Target, a GCN5-related N-acetyltransferase from Alteromonadales: MQVTNDQGEVLAGAAARSFGDWLLLDTLWVSEALRGQDIGSKVLAEIEAMGLARGCTKCLLDTLNFQAKPFYEQRGYQVQWVQEGYPKTGCKYFMIKQLSE

Starting minibinder: SNFYALGAPKRNKKDGYIHFYFLLFDAEEKKFYAKDLKLNDKYYESEEGEISDKEAKEYLKEKLGMTIEEFFELIQ

All structures, and the effect of each substitution on binding, are computed predictions rather than measurements.

## Round 1

The model suggests that valine in place of the binder's Ala5 leaves affinity for the target far higher than before. This first-strand residue keeps its backbone hydrogen bond to target Ala16 and now also rests against target Ala16 and Met50. Valine's branched side chain suits a strand and probably fills hydrophobic space that alanine leaves open. This variant becomes the parent sequence, on which further substitutions are made.

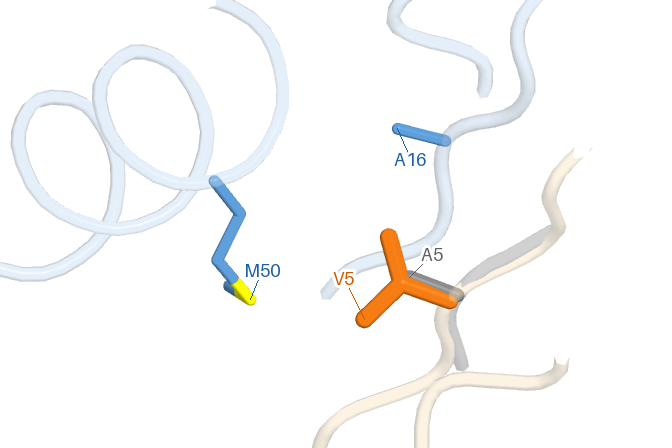
Valine (orange) in place of Ala5 (gray), with target Ala16 and Met50 (blue). Dashes in these pictures mark polar contacts in a single prediction; the text follows the consensus of the predictions, so the two can differ.

## Round 2

Predicted affinity with methionine in place of Asn2 and isoleucine in place of Asp41 turns out far lower. Position 2 trades a hydrogen bond to target Ser18 for contact with target Phe19, while Ile41 only grazes target Gln37. Both loop substitutions may leave hydrophobic surface exposed, and neither is kept.

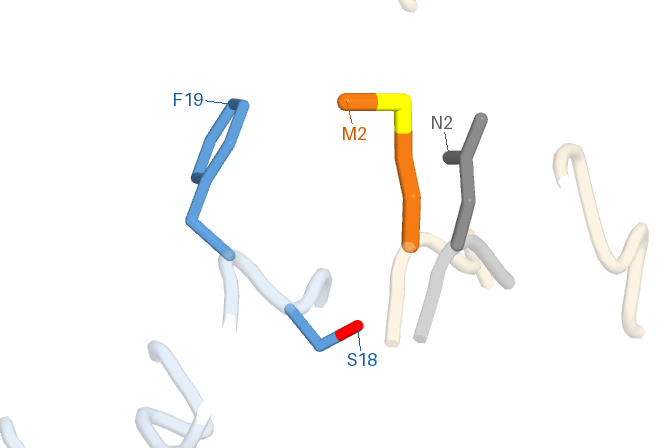
Methionine in place of Asn2, with target Ser18 and Phe19.

## Round 3

With glutamate in place of Leu6 and serine in place of Leu74, the binder is expected to bind less tightly. Leu6 lies against target Ala15, which glutamate merely brushes, and position 74 has little target contact in either form. Lost nonpolar packing is a plausible cause. The parent sequence stands.

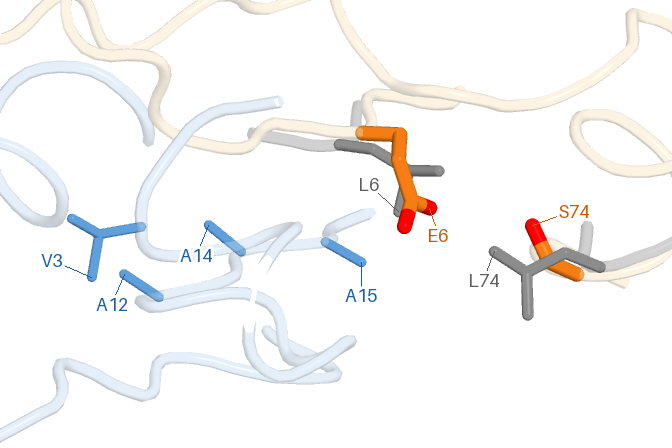
Glutamate and serine in place of Leu6 and Leu74, with target Ala14 and Ala15.

## Round 4

The model suggests that alanine in place of Phe22 and leucine in place of Glu70 leave affinity far lower. From the second strand, Phe22 reaches the target's helical Val43, Glu46, Ile47 and Met50. Alanine retains only Met50, and the binder moves. Position 70 makes no lasting contact, so the shortened side chain is the likelier cause. Both are discarded.

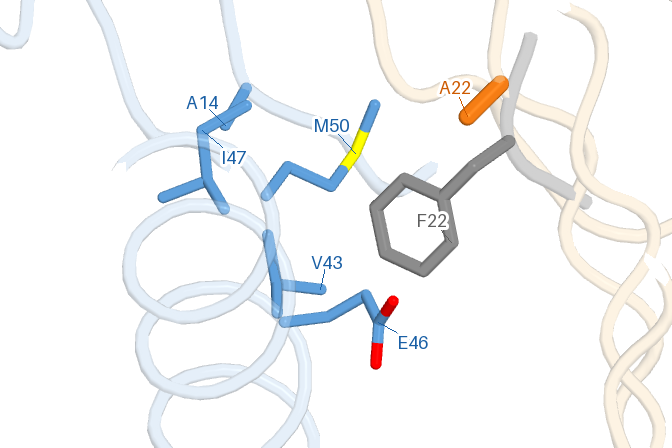
Alanine in place of Phe22, with target Val43, Glu46, Ile47 and Met50.

## Round 5

Computed affinity with glutamate in place of both Asp41 and Met66 turns out lower. Position 41 stays off the target, Glu66 meets target Met1, and binder Phe3 loses target Cys56. These contacts do not clearly explain the decline, and the pair is dropped.

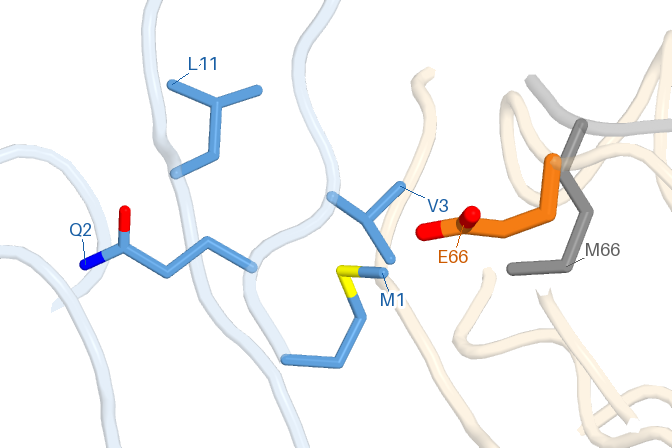
Glutamate in place of Met66, with target Met1 and its neighbors.

## Round 6

With tryptophan in place of Phe20 and isoleucine in place of Leu39, the binder is predicted to bind about as tightly as the parent sequence, which is retained. Tryptophan covers target Gly13, Ala14 and Val43, as phenylalanine does, and adds target Ala12 and Ile39. The new isoleucine preserves leucine's contacts with target Ile39 and Lys42.

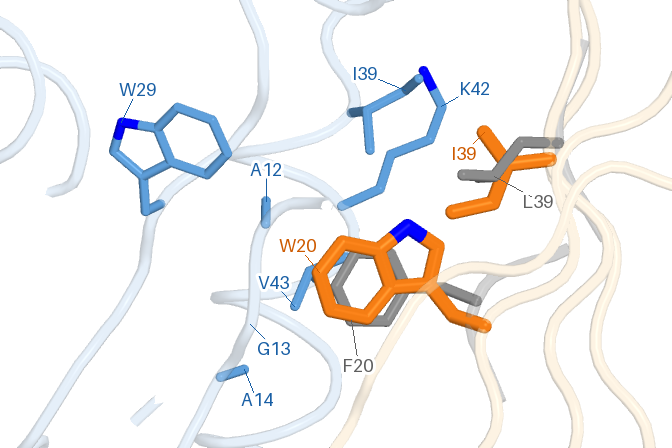
Tryptophan and isoleucine in place of Phe20 and Leu39, with target Ala14, Ile39, Lys42 and Val43.

## Round 7

The model suggests that proline in place of Leu37 and phenylalanine in place of Glu70 leave affinity lower. Position 37 loses target Val43 and Glu46, Phe70 meets target Asn5, and the binder settles differently. Proline lacks a backbone amide hydrogen and may distort the third strand. Neither substitution is kept.

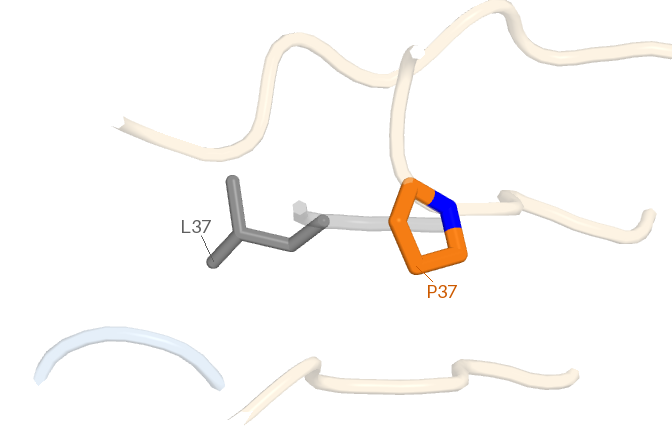
Proline in place of Leu37, with the old binder laid onto the new pose.

## Round 8

Modelled affinity with alanine in place of Phe22 and histidine in place of Asn40 turns out lower. Neither new residue holds a target contact, and the first strand slips, pairing binder Phe3 with target Ala16 instead of Ser18. As in round 4, alanine seems too small to anchor position 22. The parent sequence is unchanged.

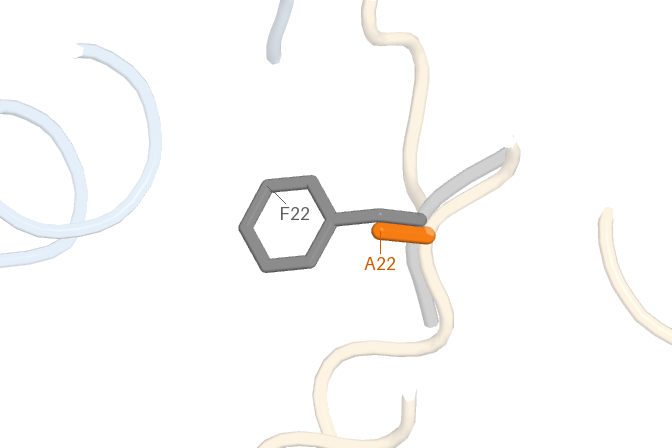
Alanine in place of Phe22, with the old binder laid onto the new pose.

## Round 9

With glutamine in place of Ser1 and alanine in place of Ser46, the binder is expected to bind less tightly. Ser1 hydrogen-bonds to target Ser18 and Gly20 through both backbone and side chain; of these bonds, glutamine keeps only the backbone link to Ser18. Binder position 46 remains peripheral, so the loss of Ser1's compact hydroxyl probably matters more. Both are set aside.

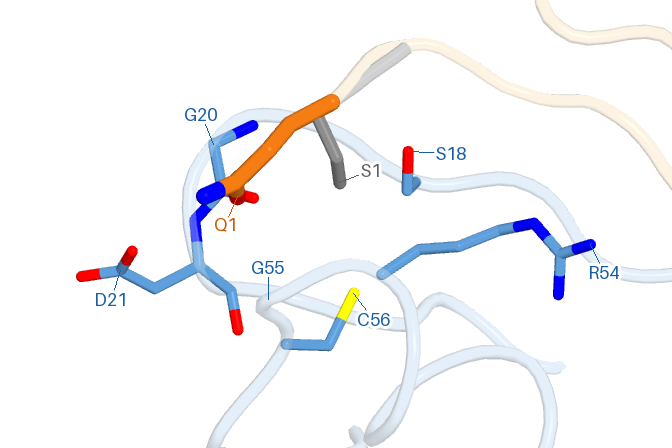
Glutamine in place of Ser1, with target Ser18, Gly20 and Arg54.

## Round 10

The model suggests that glutamate in place of Ala8 and alanine in place of Pro9 leave affinity higher. Glu8 lies against target Val10, and position 9 exchanges contact with target Leu34 for backbone hydrogen bonds to target Leu11 and Ala12. Removing proline frees a backbone amide, which plausibly extends the strand pairing, although neither substitution is tested alone. Both enter the parent sequence.

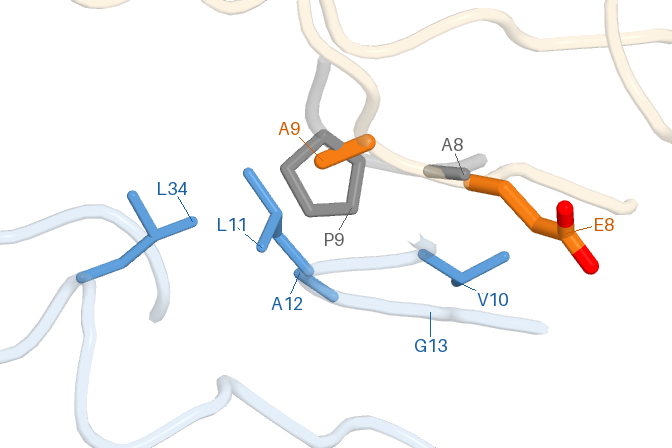
Glutamate and alanine in place of Ala8 and Pro9, with target Val10, Leu11, Ala12 and Leu34.

## Round 11

Predicted affinity with serine in place of Lys13 and methionine in place of Phe22 turns out essentially unchanged. Ser13, in a loop, gains a hydrogen bond to target Asp6, while Met22 keeps target Met50 but loses Val43 and Ile47. The effects may cancel, or a medium-sized hydrophobic residue may suffice at position 22. Neither is carried forward.

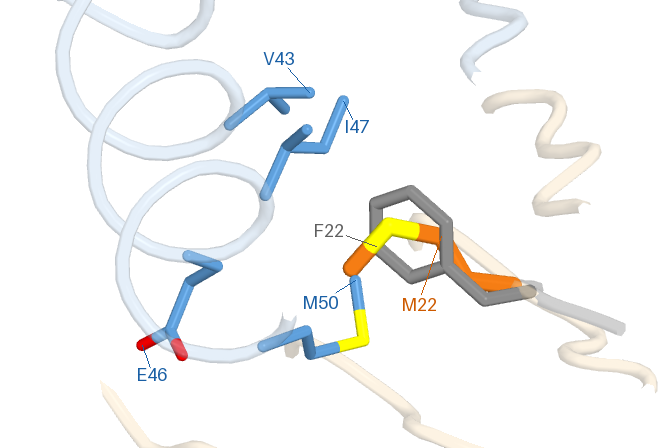
Methionine in place of Phe22, with target Val43, Ile47 and Met50.

## Round 12

With tryptophan alone in place of Phe20, the binder is predicted to bind about as tightly as the parent sequence. Either ring covers target Ala12, Gly13, Ala14 and Val43, and tryptophan also reaches target Ile39. Phenylalanine apparently fills this site well enough, and it stays.

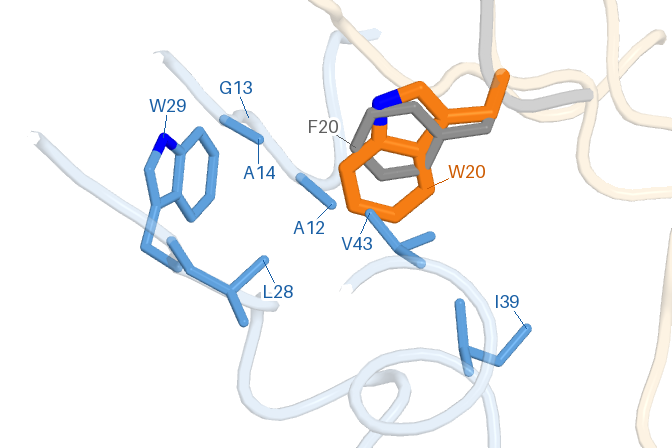
Tryptophan in place of Phe20, with target Ala12, Gly13, Ala14, Ile39 and Val43.

## Round 13

The model suggests that leucine in place of Phe22 and histidine in place of Lys35 leave affinity higher. Leucine gives up target Val43 and Ile47, histidine on the third strand replaces a salt bridge to target Glu46 with a hydrogen bond, and both still touch target Met50. Target Arg54 switches its salt bridge from binder Glu48 to Glu29 and gains contact with binder Tyr33. The shorter side chains may seat the sheet better against the target helix, but their contributions cannot be separated. Both join the parent sequence.

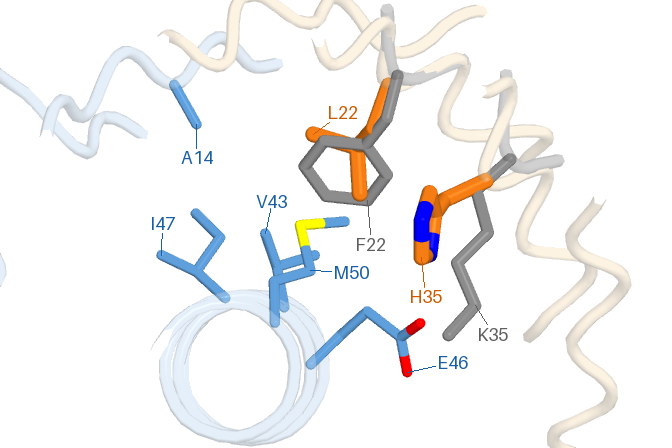
Leucine and histidine in place of Phe22 and Lys35, with target Val43, Glu46, Ile47 and Met50.

## Round 14

Computed affinity with phenylalanine in place of Leu39 and serine in place of Asn40 turns out far lower. Phe39 loses leucine's contact with target Ile39, position 40 loses its backbone hydrogen bond to target Lys42, and the binder is displaced. The ring may be too bulky where leucine and isoleucine fit, though serine could also contribute. Both are discarded.

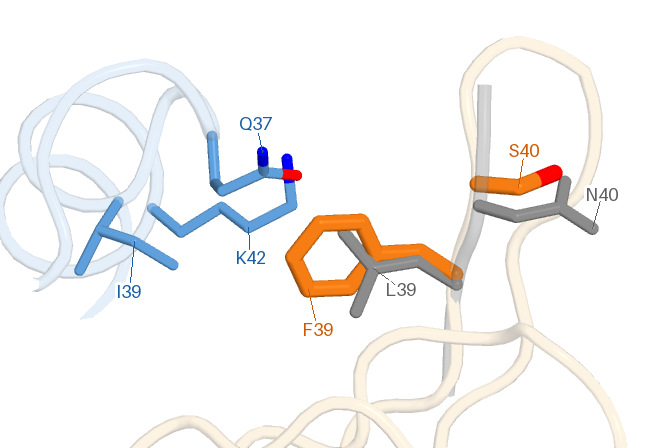
Phenylalanine and serine in place of Leu39 and Asn40, with target Ile39 and Lys42 and the old binder overlaid on the new pose.

## Round 15

With tryptophan in place of Ala9 and arginine in place of Lys63, the binder is expected to bind far less tightly. Trp9 keeps the backbone pairing and adds packing against target Leu11 and Leu34, while position 63 stays off the interface. The contacts do not explain the loss, although crowding by the large ring is possible. The parent sequence stands.

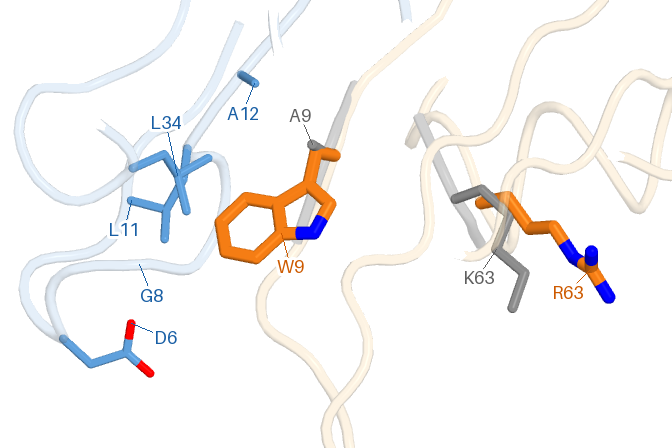
Tryptophan and arginine in place of Ala9 and Lys63, with target Leu11, Ala12 and Leu34.

## Round 16

The model suggests that isoleucine in place of Leu6 and lysine in place of Glu8 leave affinity about where it was. Position 6 still skims target Ala14 and Ala15, and position 8 still rests on target Val10, so its charge appears to matter little. Neither is adopted.

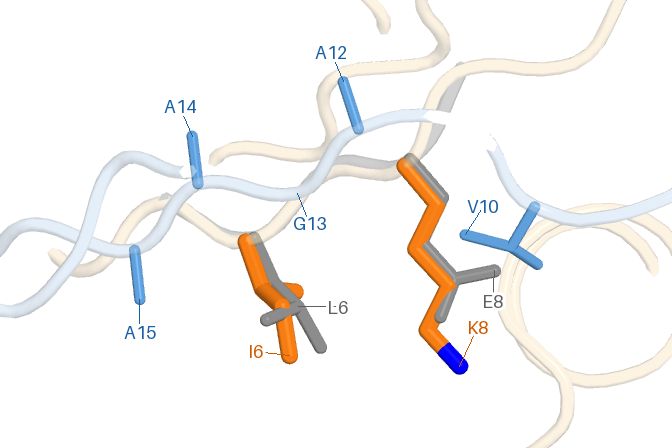
Isoleucine and lysine in place of Leu6 and Glu8, with target Val10, Ala14 and Ala15.

## Round 17

Modelled affinity with leucine in place of Tyr33 and glycine in place of Ser46 turns out lower. Leucine scarcely reaches target Arg54, which also loses its salt bridges to binder Asp26 and Glu29. The tyrosine ring may hold that arginine in position, while glycine may loosen the fourth strand. The pair is dropped.

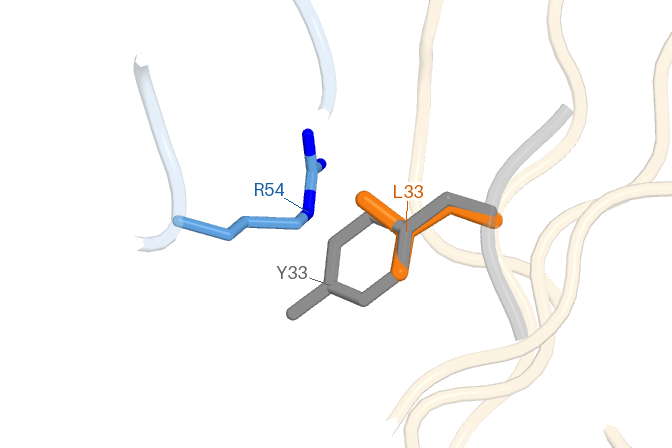
Leucine in place of Tyr33, with target Arg54.

## Round 18

With leucine in place of Ala9 and aspartate in place of Tyr33, the binder is predicted to bind far less tightly. It repositions, with the Leu9 backbone pairing to target Glu9 instead of Leu11 and Ala12, and Asp33 out of touch with target Arg54. Added bulk at position 9 and the missing ring may both contribute. Neither is kept.

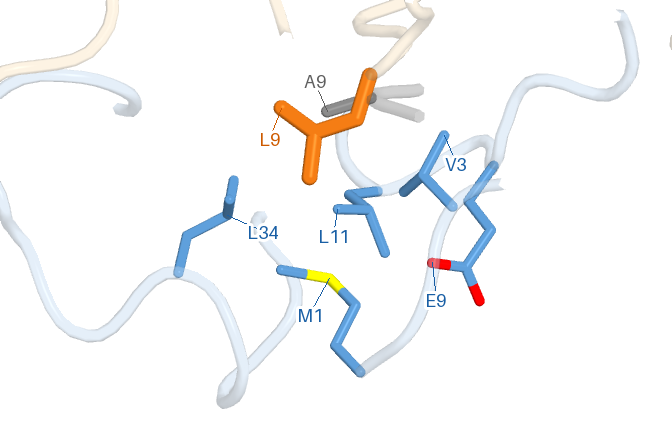
Leucine in place of Ala9, with target Glu9 and Leu11 and the old binder overlaid on the new pose.

## Final design

The best design comes from round 13, carries Val5, Glu8, Ala9, Leu22 and His35, and is predicted to bind far more tightly than the start, with a confidently modelled interface.

Final sequence: SNFYVLGEAKRNKKDGYIHFYLLLFDAEEKKFYAHDLKLNDKYYESEEGEISDKEAKEYLKEKLGMTIEEFFELIQ

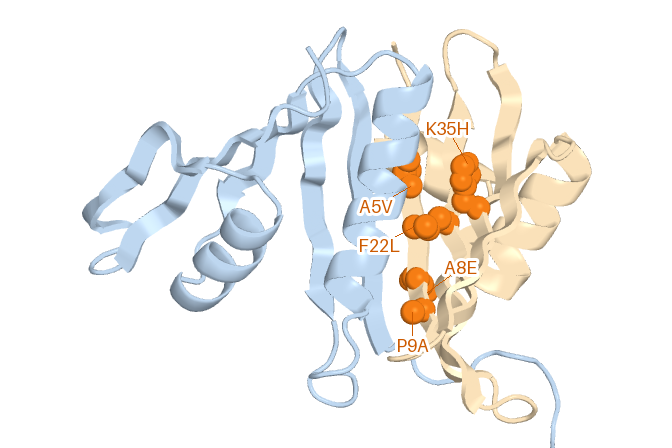
The final complex, with the target pale blue, the binder pale orange and side chains that differ from the start as orange spheres.

The predictions favor a binder whose first strand and preceding loop pair with the target backbone from Leu11 to Gly20. That segment does best with serine at position 1, valine at 5 and alanine at 9, while Phe3, never varied, lodges between the target's strand and helix.

Across the binder's sheet, they favor an aromatic ring at position 20 and medium-sized hydrophobic side chains at 22, 37 and 39, together covering target Ile39, Val43 and Met50. The helix's charged residues take polar partners: binder His35 for target Glu46, and binder Tyr33, Asp26 and Glu29 for target Arg54.

Although the evidence comes from paired substitutions, the predictions argue against proline in the contacting strands, bulk at binder positions 9 and 39, glutamate at 6, alanine at 22 and loss of the ring at 33.